The target is a bacterial metal-sulfur cluster assembly factor: MVDKEKVITALRDVYDPEIGVNVVDLGLIKELKIDNDNVTVDMVLTIPGCPLREYMISQVRETVESVEGVKSVTVNLLDDVWSW

The starting antibody Fv, with VH and VL each numbered sequentially: VH: QVQLLESGGKLVKPGGSLRLSCAASGFTISSSPGIWIRQAPGKGLEWISYIYRGEGFAIYADSLMGRFTISRDNAKNSLYLQMNSLRTEDTAVYYCARGGPLLKIKGVLLYLFEHWGQGTLVTVSS VL: DIVMTQSPLSLPVTPGEPASISCRSSQSLLLSNGLSLLEWYLQKPGQSPQLLIYLASYRASGVPDRFSGSGSGTDFTLKISRVEAEDAGVYYCMQTLQSPRTFGGGTKVEIK

All structures and binding outcomes here are computational predictions, and none has been measured.

Q: What does VH G107K do to the starting design, our first baseline?

A: It is predicted to diminish binding. VH G107, in CDR-H3, only grazes target D13 and Q59. A lysine might seem a natural partner for that aspartate, but the mutant cannot be placed reliably on the target, so no new contacts explain the result. The loop may need glycine's small size or backbone freedom. The baseline stays.

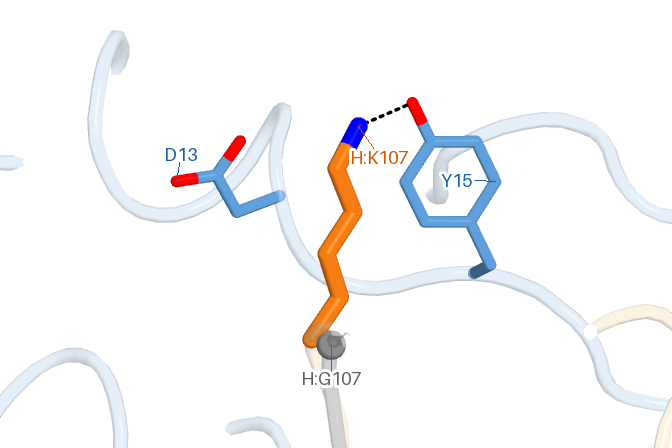
VH G107K near target D13 and Y15, with the old side chain in gray, the new one in orange and target residues in blue. The close-ups each come from a single predicted structure, whose polar contacts are dashed; the text goes by what most predictions agree on, which may be fewer bonds.

Q: How does the design with VH L102Y + VL L31R fare?

A: Predicted binding is reduced. In the baseline, VH L102 in CDR-H3 lightly brushes target E62, while VL L31 in CDR-L1 rests against target Y55. The mutations put a larger ring at the first site and a charge at the second. Either could disturb the fit, but the modelled complex is too uncertain to say, and neither is kept.

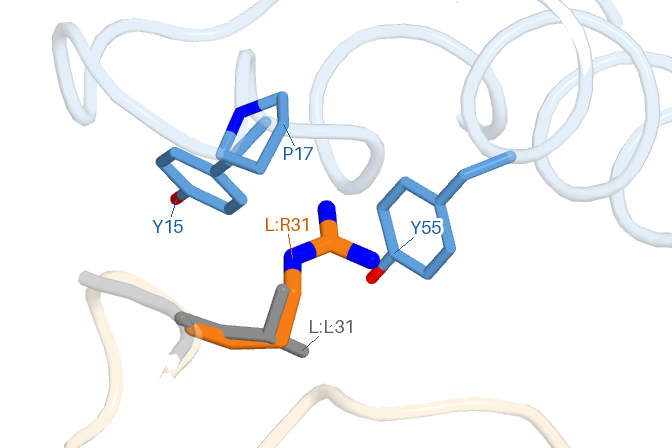
VL L31R, overlaid on the baseline pose, with target Y15, P17 and Y55.

Q: What about VH Y52N + VH F57L + VL L31F + VL L37R?

A: This set is predicted to be damaging. In the baseline's CDR-H2, VH Y52 hydrogen-bonds to target S58 and lies along target S58, R61 and E62, while VH F57 leans on target R61. In CDR-L1, VL L31 and L37 both touch target Y55. Removing the two VH rings while enlarging the two VL side chains plausibly upsets both patches, although no dependable binding geometry emerges to show it. The baseline is unchanged.

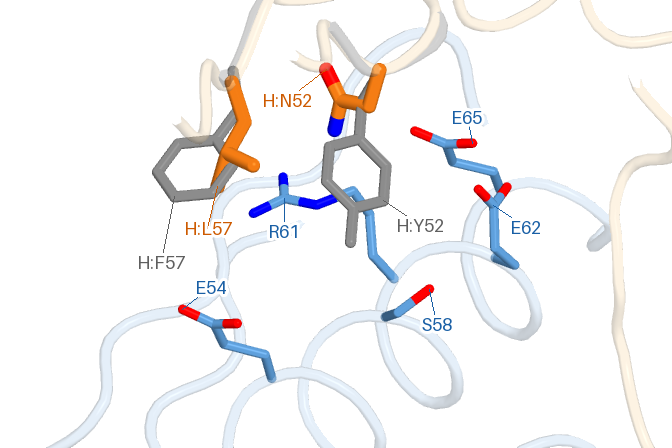
VH Y52N + VH F57L, overlaid on the baseline pose, with target E54, S58, R61, E62 and E65.

Q: What happens with two histidines in CDR-H3, VH L109H + VH Y111H?

A: The pair is predicted to boost binding. VH L109 sits against target E62 and T63, with a backbone hydrogen bond to target Q59. Histidine keeps that bond, packs against target D13 and T63, and adds hydrogen bonds to T63 and the D13 backbone. At VH 111, tyrosine's packing against target E62 gives way to a hydrogen bond with it. Elsewhere, VH Y52 now touches target E65, and VH E55 bonds backbone to backbone with target K71.

A compact ring that can both donate and accept hydrogen bonds seems to suit this polar surface, though the credit cannot be divided between the mutations. This design becomes the baseline.

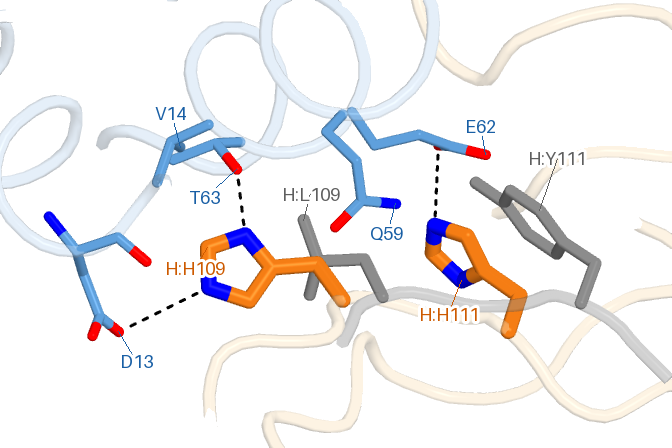
VH L109H + VH Y111H with target D13, V14, Q59, E62 and T63.

Q: Where does VH L102Y + VH V108F + VL S32D + VL L97T lead?

A: Predicted binding is sharply reduced. In the baseline, VH L102 packs against target E62, VH V108 skims target Y55 and Q59, and VL L97 in CDR-L3 covers target L52 and Y55. VL S32 in CDR-L1 hydrogen-bonds to the backbone of target P17 and touches target E18. An aspartate there might be repelled by that glutamate, and threonine at VL 97 offers less nonpolar surface. Both ideas are inferences, since the mutant's position on the target is unresolved. All four mutations are dropped.

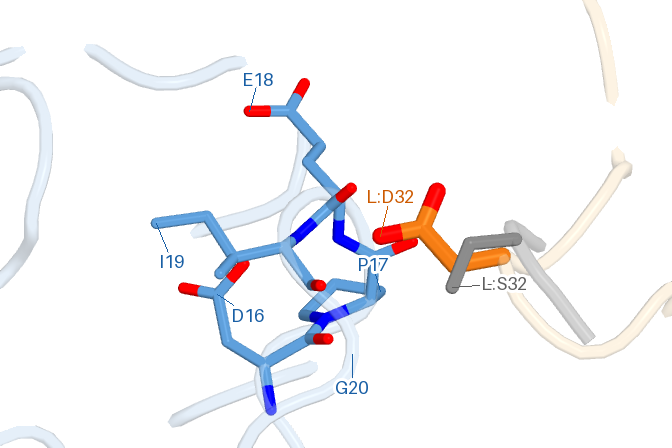
VL S32D, overlaid on the baseline pose, with target D16, P17, E18, I19 and G20.

Q: What would you expect from VH R53H + VH H109Y?

A: It is predicted to be severely damaging. VH R53 in CDR-H2 holds target E65 through packing and hydrogen bonds involving the backbone, and histidine has a shorter reach. Tyrosine at VH 109 is still aromatic but lacks the ring nitrogens with which histidine can bond to target D13 and T63. Without a trustworthy model of the complex, either change could be responsible. The baseline holds.

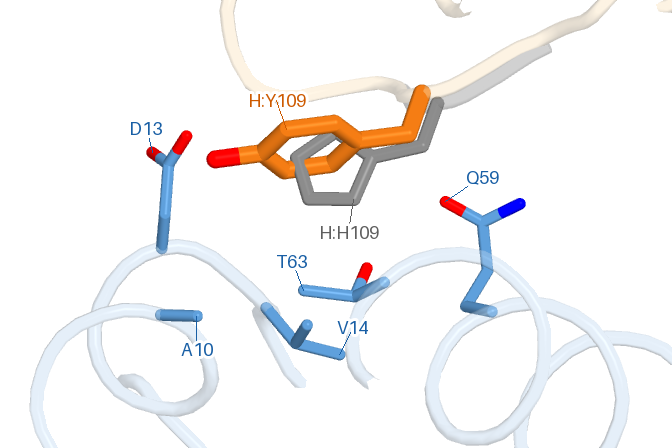
VH H109Y, overlaid on the baseline pose, with target A10, D13, V14, Q59 and T63.

Q: And VH Y50H on its own?

A: This mutation is predicted to diminish binding. VH Y50, in CDR-H2, donates a hydrogen bond to target E62 in the baseline. Histidine is a donor too, but may be too short to span the gap, a guess that the mutant's uncertain placement cannot confirm. Tyrosine stays.

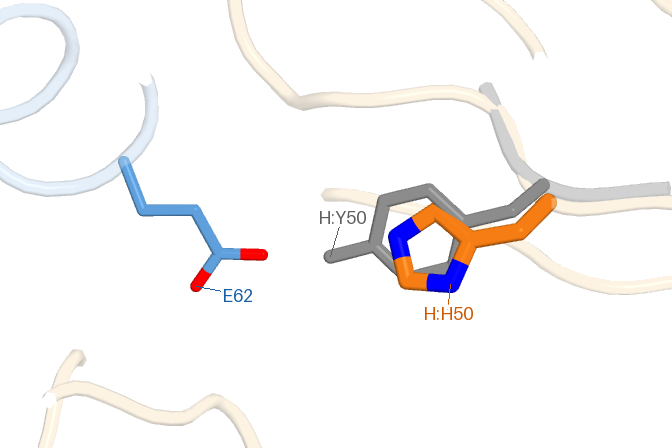
VH Y50H with target E62.

Q: What comes of VH E55D, which shortens a CDR-H2 side chain by one carbon?

A: Predicted binding is improved. The glutamate meets the target through a main-chain hydrogen bond to target K71, whereas the aspartate forms a salt bridge with target R61. The charge is the same, so the gain probably comes from where the shorter side chain holds its carboxylate. VH D55 joins the baseline.

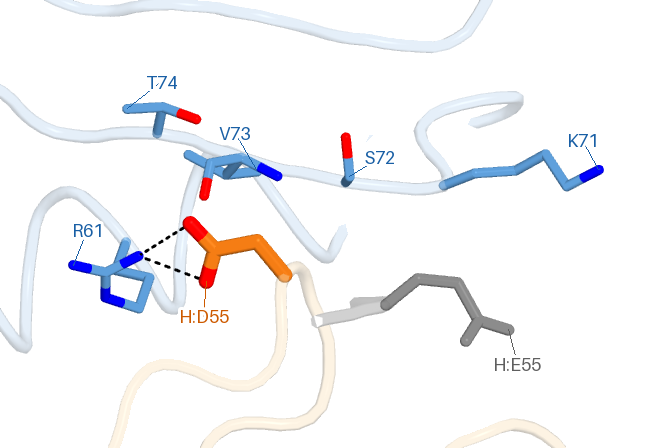
VH E55D with target R61, K71, S72, V73 and T74.

Q: How does VH Y50P + VH D55E + VL S32L + VL S99P compare?

A: It is predicted to diminish binding greatly. All four positions make polar contacts in the baseline: VH Y50 with target E62, VH D55 with target R61, VL S32 with the backbone of target P17, and VL S99 in CDR-L3 with target E54. The mutations remove three hydroxyls and undo the previous gain, and proline also restricts the backbone and lacks an amide hydrogen. No reliable bound structure shows which matters most. The design is set aside.

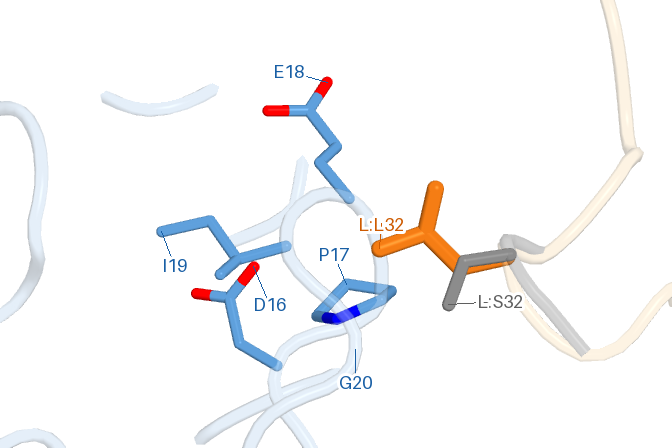
VL S32L, overlaid on the baseline pose, with target D16, P17, E18, I19 and G20.

Q: What follows from VH F57E + VH L103K + VH K106P + VL A60V?

A: This design is predicted to be strongly advantageous. Glutamate at VH 57 still lies against target R61, as phenylalanine does, and adds a salt bridge to it. VH 103 and 106 in CDR-H3 and VL 60 in CDR-L2 make no lasting contact with the target before or after.

Other contacts shift as well. VH R53 gains a hydrogen bond to the backbone of target V70, and VH K104 trades its salt bridge with target D13 for a hydrogen bond to target S66. VH H111 goes from hydrogen-bonding with target E62 to packing against it, and VL S99 loses its backbone bond to target E54. The new charge pair is the most visible explanation, but the other mutations may help by shaping the loops. All four enter the baseline.

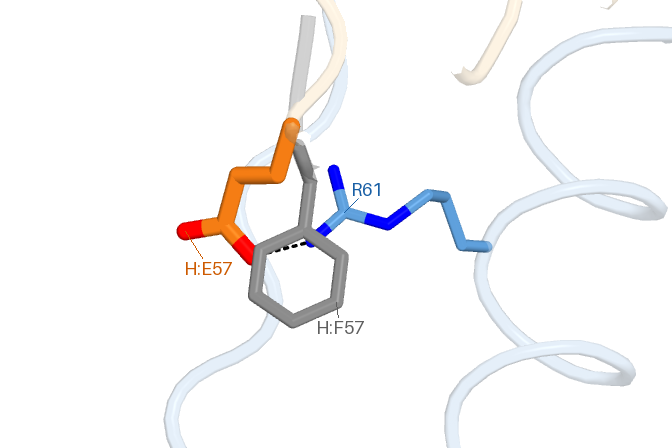
VH F57E with target R61.

Q: What is the effect of VH P33K, in CDR-H1?

A: Predicted binding is greatly reduced. Proline makes only glancing contact with target E62, and lysine packs against it without forming a salt bridge. VH D55 also regains its bridge to target R61, and VH I59 meets target E54. These added contacts do not explain the loss; perhaps the loop depends on proline's rigidity. The baseline keeps VH P33.

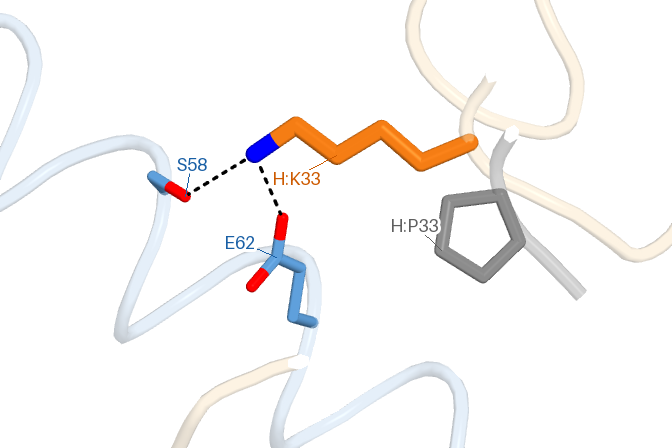
VH P33K with target S58 and E62.

Q: How about VH E57F + VH H109F + VH L110I + VL Y58N?

A: The combination is predicted to be highly damaging. Phenylalanine at VH 57 still touches target R61 but cannot form the salt bridge. At VH 109, it keeps the backbone bond to target Q59 and the packing against target T63, but loses the hydrogen bond to T63 and the contact with target D13. VH 110 and VL 58 have no consistent target partner in either design.

VH R53 exchanges its bonds to the backbone of target E65 and V70 for a salt bridge with E65, while VH D55 bridges to target R61 and VH H111 bonds to target E62. These gains apparently cannot replace the polar contacts lost, and the baseline stands.

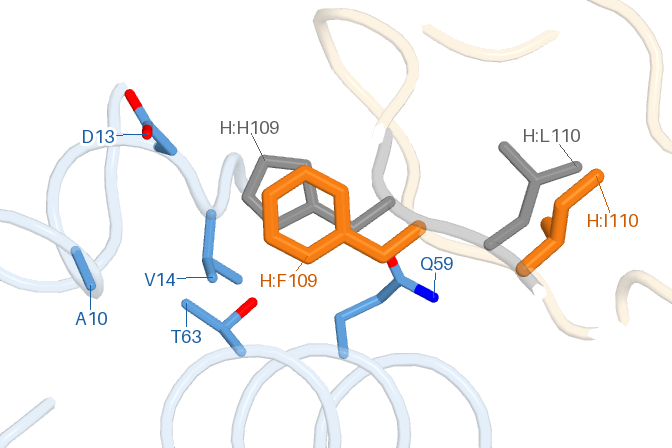
VH H109F + VH L110I with target A10, D13, V14, Q59 and T63.

Q: What does VH D55E + VL L31V do?

A: The pair is predicted to be tolerated, with binding about unchanged. In this baseline VH D55 has no persistent target contact, and glutamate only brushes target K71. The choice of acid may matter less now that VH E57 engages target R61. Valine at VL 31 preserves the contact with target Y55.

Elsewhere, VL S99 swaps packing against target E54 for a backbone hydrogen bond, VH Y52 loses its packing with target S58, and VL S32 loses its main-chain bond to target P17. With no clear gain, neither mutation is carried forward.

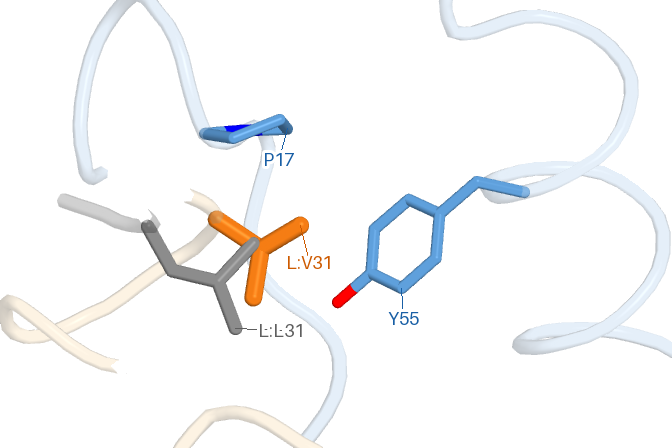
VL L31V with target P17 and Y55.

Q: What happens when CDR-H3 takes VH P106D + VH V108L + VH H109I + VH H111R?

A: Predicted binding is steeply reduced. VH 106 still has no stable target contact, VH L108 reaches target Y55, and VH R111 forms a salt bridge with target E62. VH R53 and K104 also gain bridges to target E65 and D13, respectively.

However, isoleucine at VH 109 gives up the hydrogen bond to target T63 and the contact with target D13. VH Y50 loses its bond to target E62, and VH Y52 loses both its bond to target S58 and its packing against E62. The arginine may be displacing those tyrosines, and the new salt bridges seem not to repay the cost. The baseline remains.

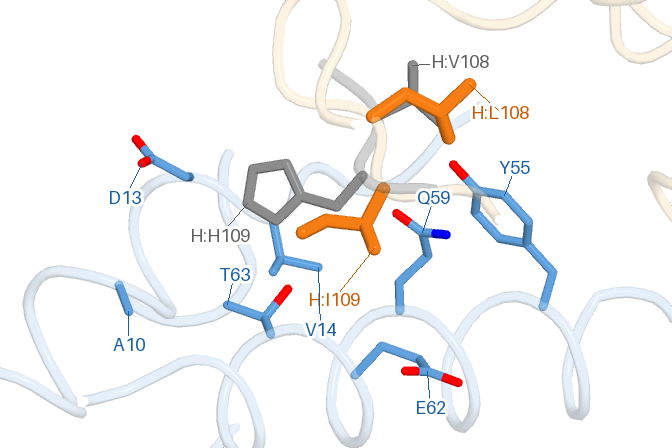
VH H109I + VH V108L with target A10, D13, V14, Y55, Q59, E62 and T63.

Q: What do you expect of VL L97F, in CDR-L3?

A: It is predicted to be damaging. Leucine touches both target L52 and Y55, whereas phenylalanine retains only L52. Both side chains are hydrophobic, so the branched shape probably fits this patch better than a flat ring does. Leucine is kept.

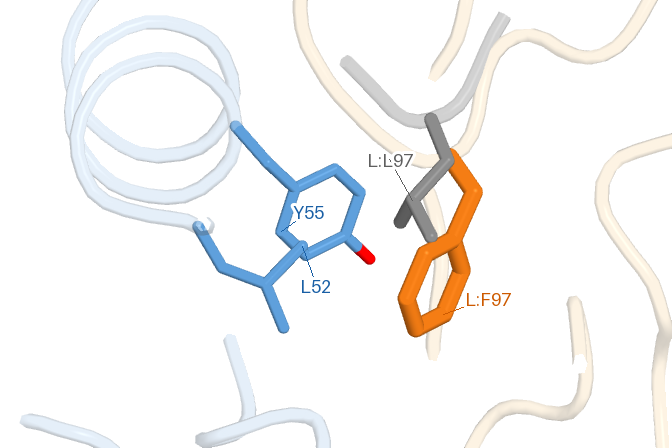
VL L97F with target L52 and Y55.

The best design overall carries VH E55D + VH F57E + VH L103K + VH K106P + VH L109H + VH Y111H + VL A60V. Its predicted binding is much improved over the start, and its interface is modelled with moderate confidence.

Its sequence: VH: QVQLLESGGKLVKPGGSLRLSCAASGFTISSSPGIWIRQAPGKGLEWISYIYRGDGEAIYADSLMGRFTISRDNAKNSLYLQMNSLRTEDTAVYYCARGGPLKKIPGVHLHLFEHWGQGTLVTVSS VL: DIVMTQSPLSLPVTPGEPASISCRSSQSLLLSNGLSLLEWYLQKPGQSPQLLIYLASYRVSGVPDRFSGSGSGTDFTLKISRVEAEDAGVYYCMQTLQSPRTFGGGTKVEIK

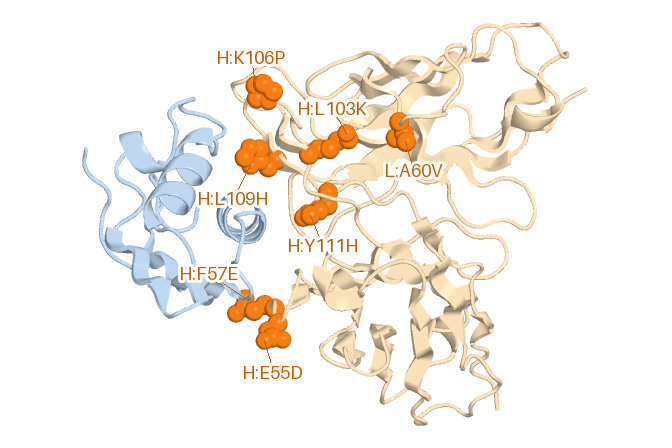
The whole final complex, with the target in pale blue, the binder in pale orange and the side chains that differ from the start as orange spheres.

What, then, does this target want from a binder? Along its polar helical face, the predictions favor well-placed hydrogen bonds and an acid for target R61, supplied in the best design by VH E57. They favor tyrosines at VH 50 and 52 for target E62 and S58, arginine at VH 53 beside target E65, and histidines at VH 109 and 111 for target D13, T63 and E62. Target L52 and Y55 are served by aliphatic side chains at VL 31, 37 and 97, and target P17 and E54 by the small serines at VL 32 and 99. Several of these preferences rest on combined mutations and are less certain for that.

Single mutations argue against lysine at VH 33 or 107, histidine at VH 50 and phenylalanine at VL 97, and every design that replaces VH H109 is predicted to bind far less well, though each carries other changes. Above all, the predictions caution against adding a positive charge merely because a target acid lies nearby, or trading established hydrogen bonds for hydrophobic bulk.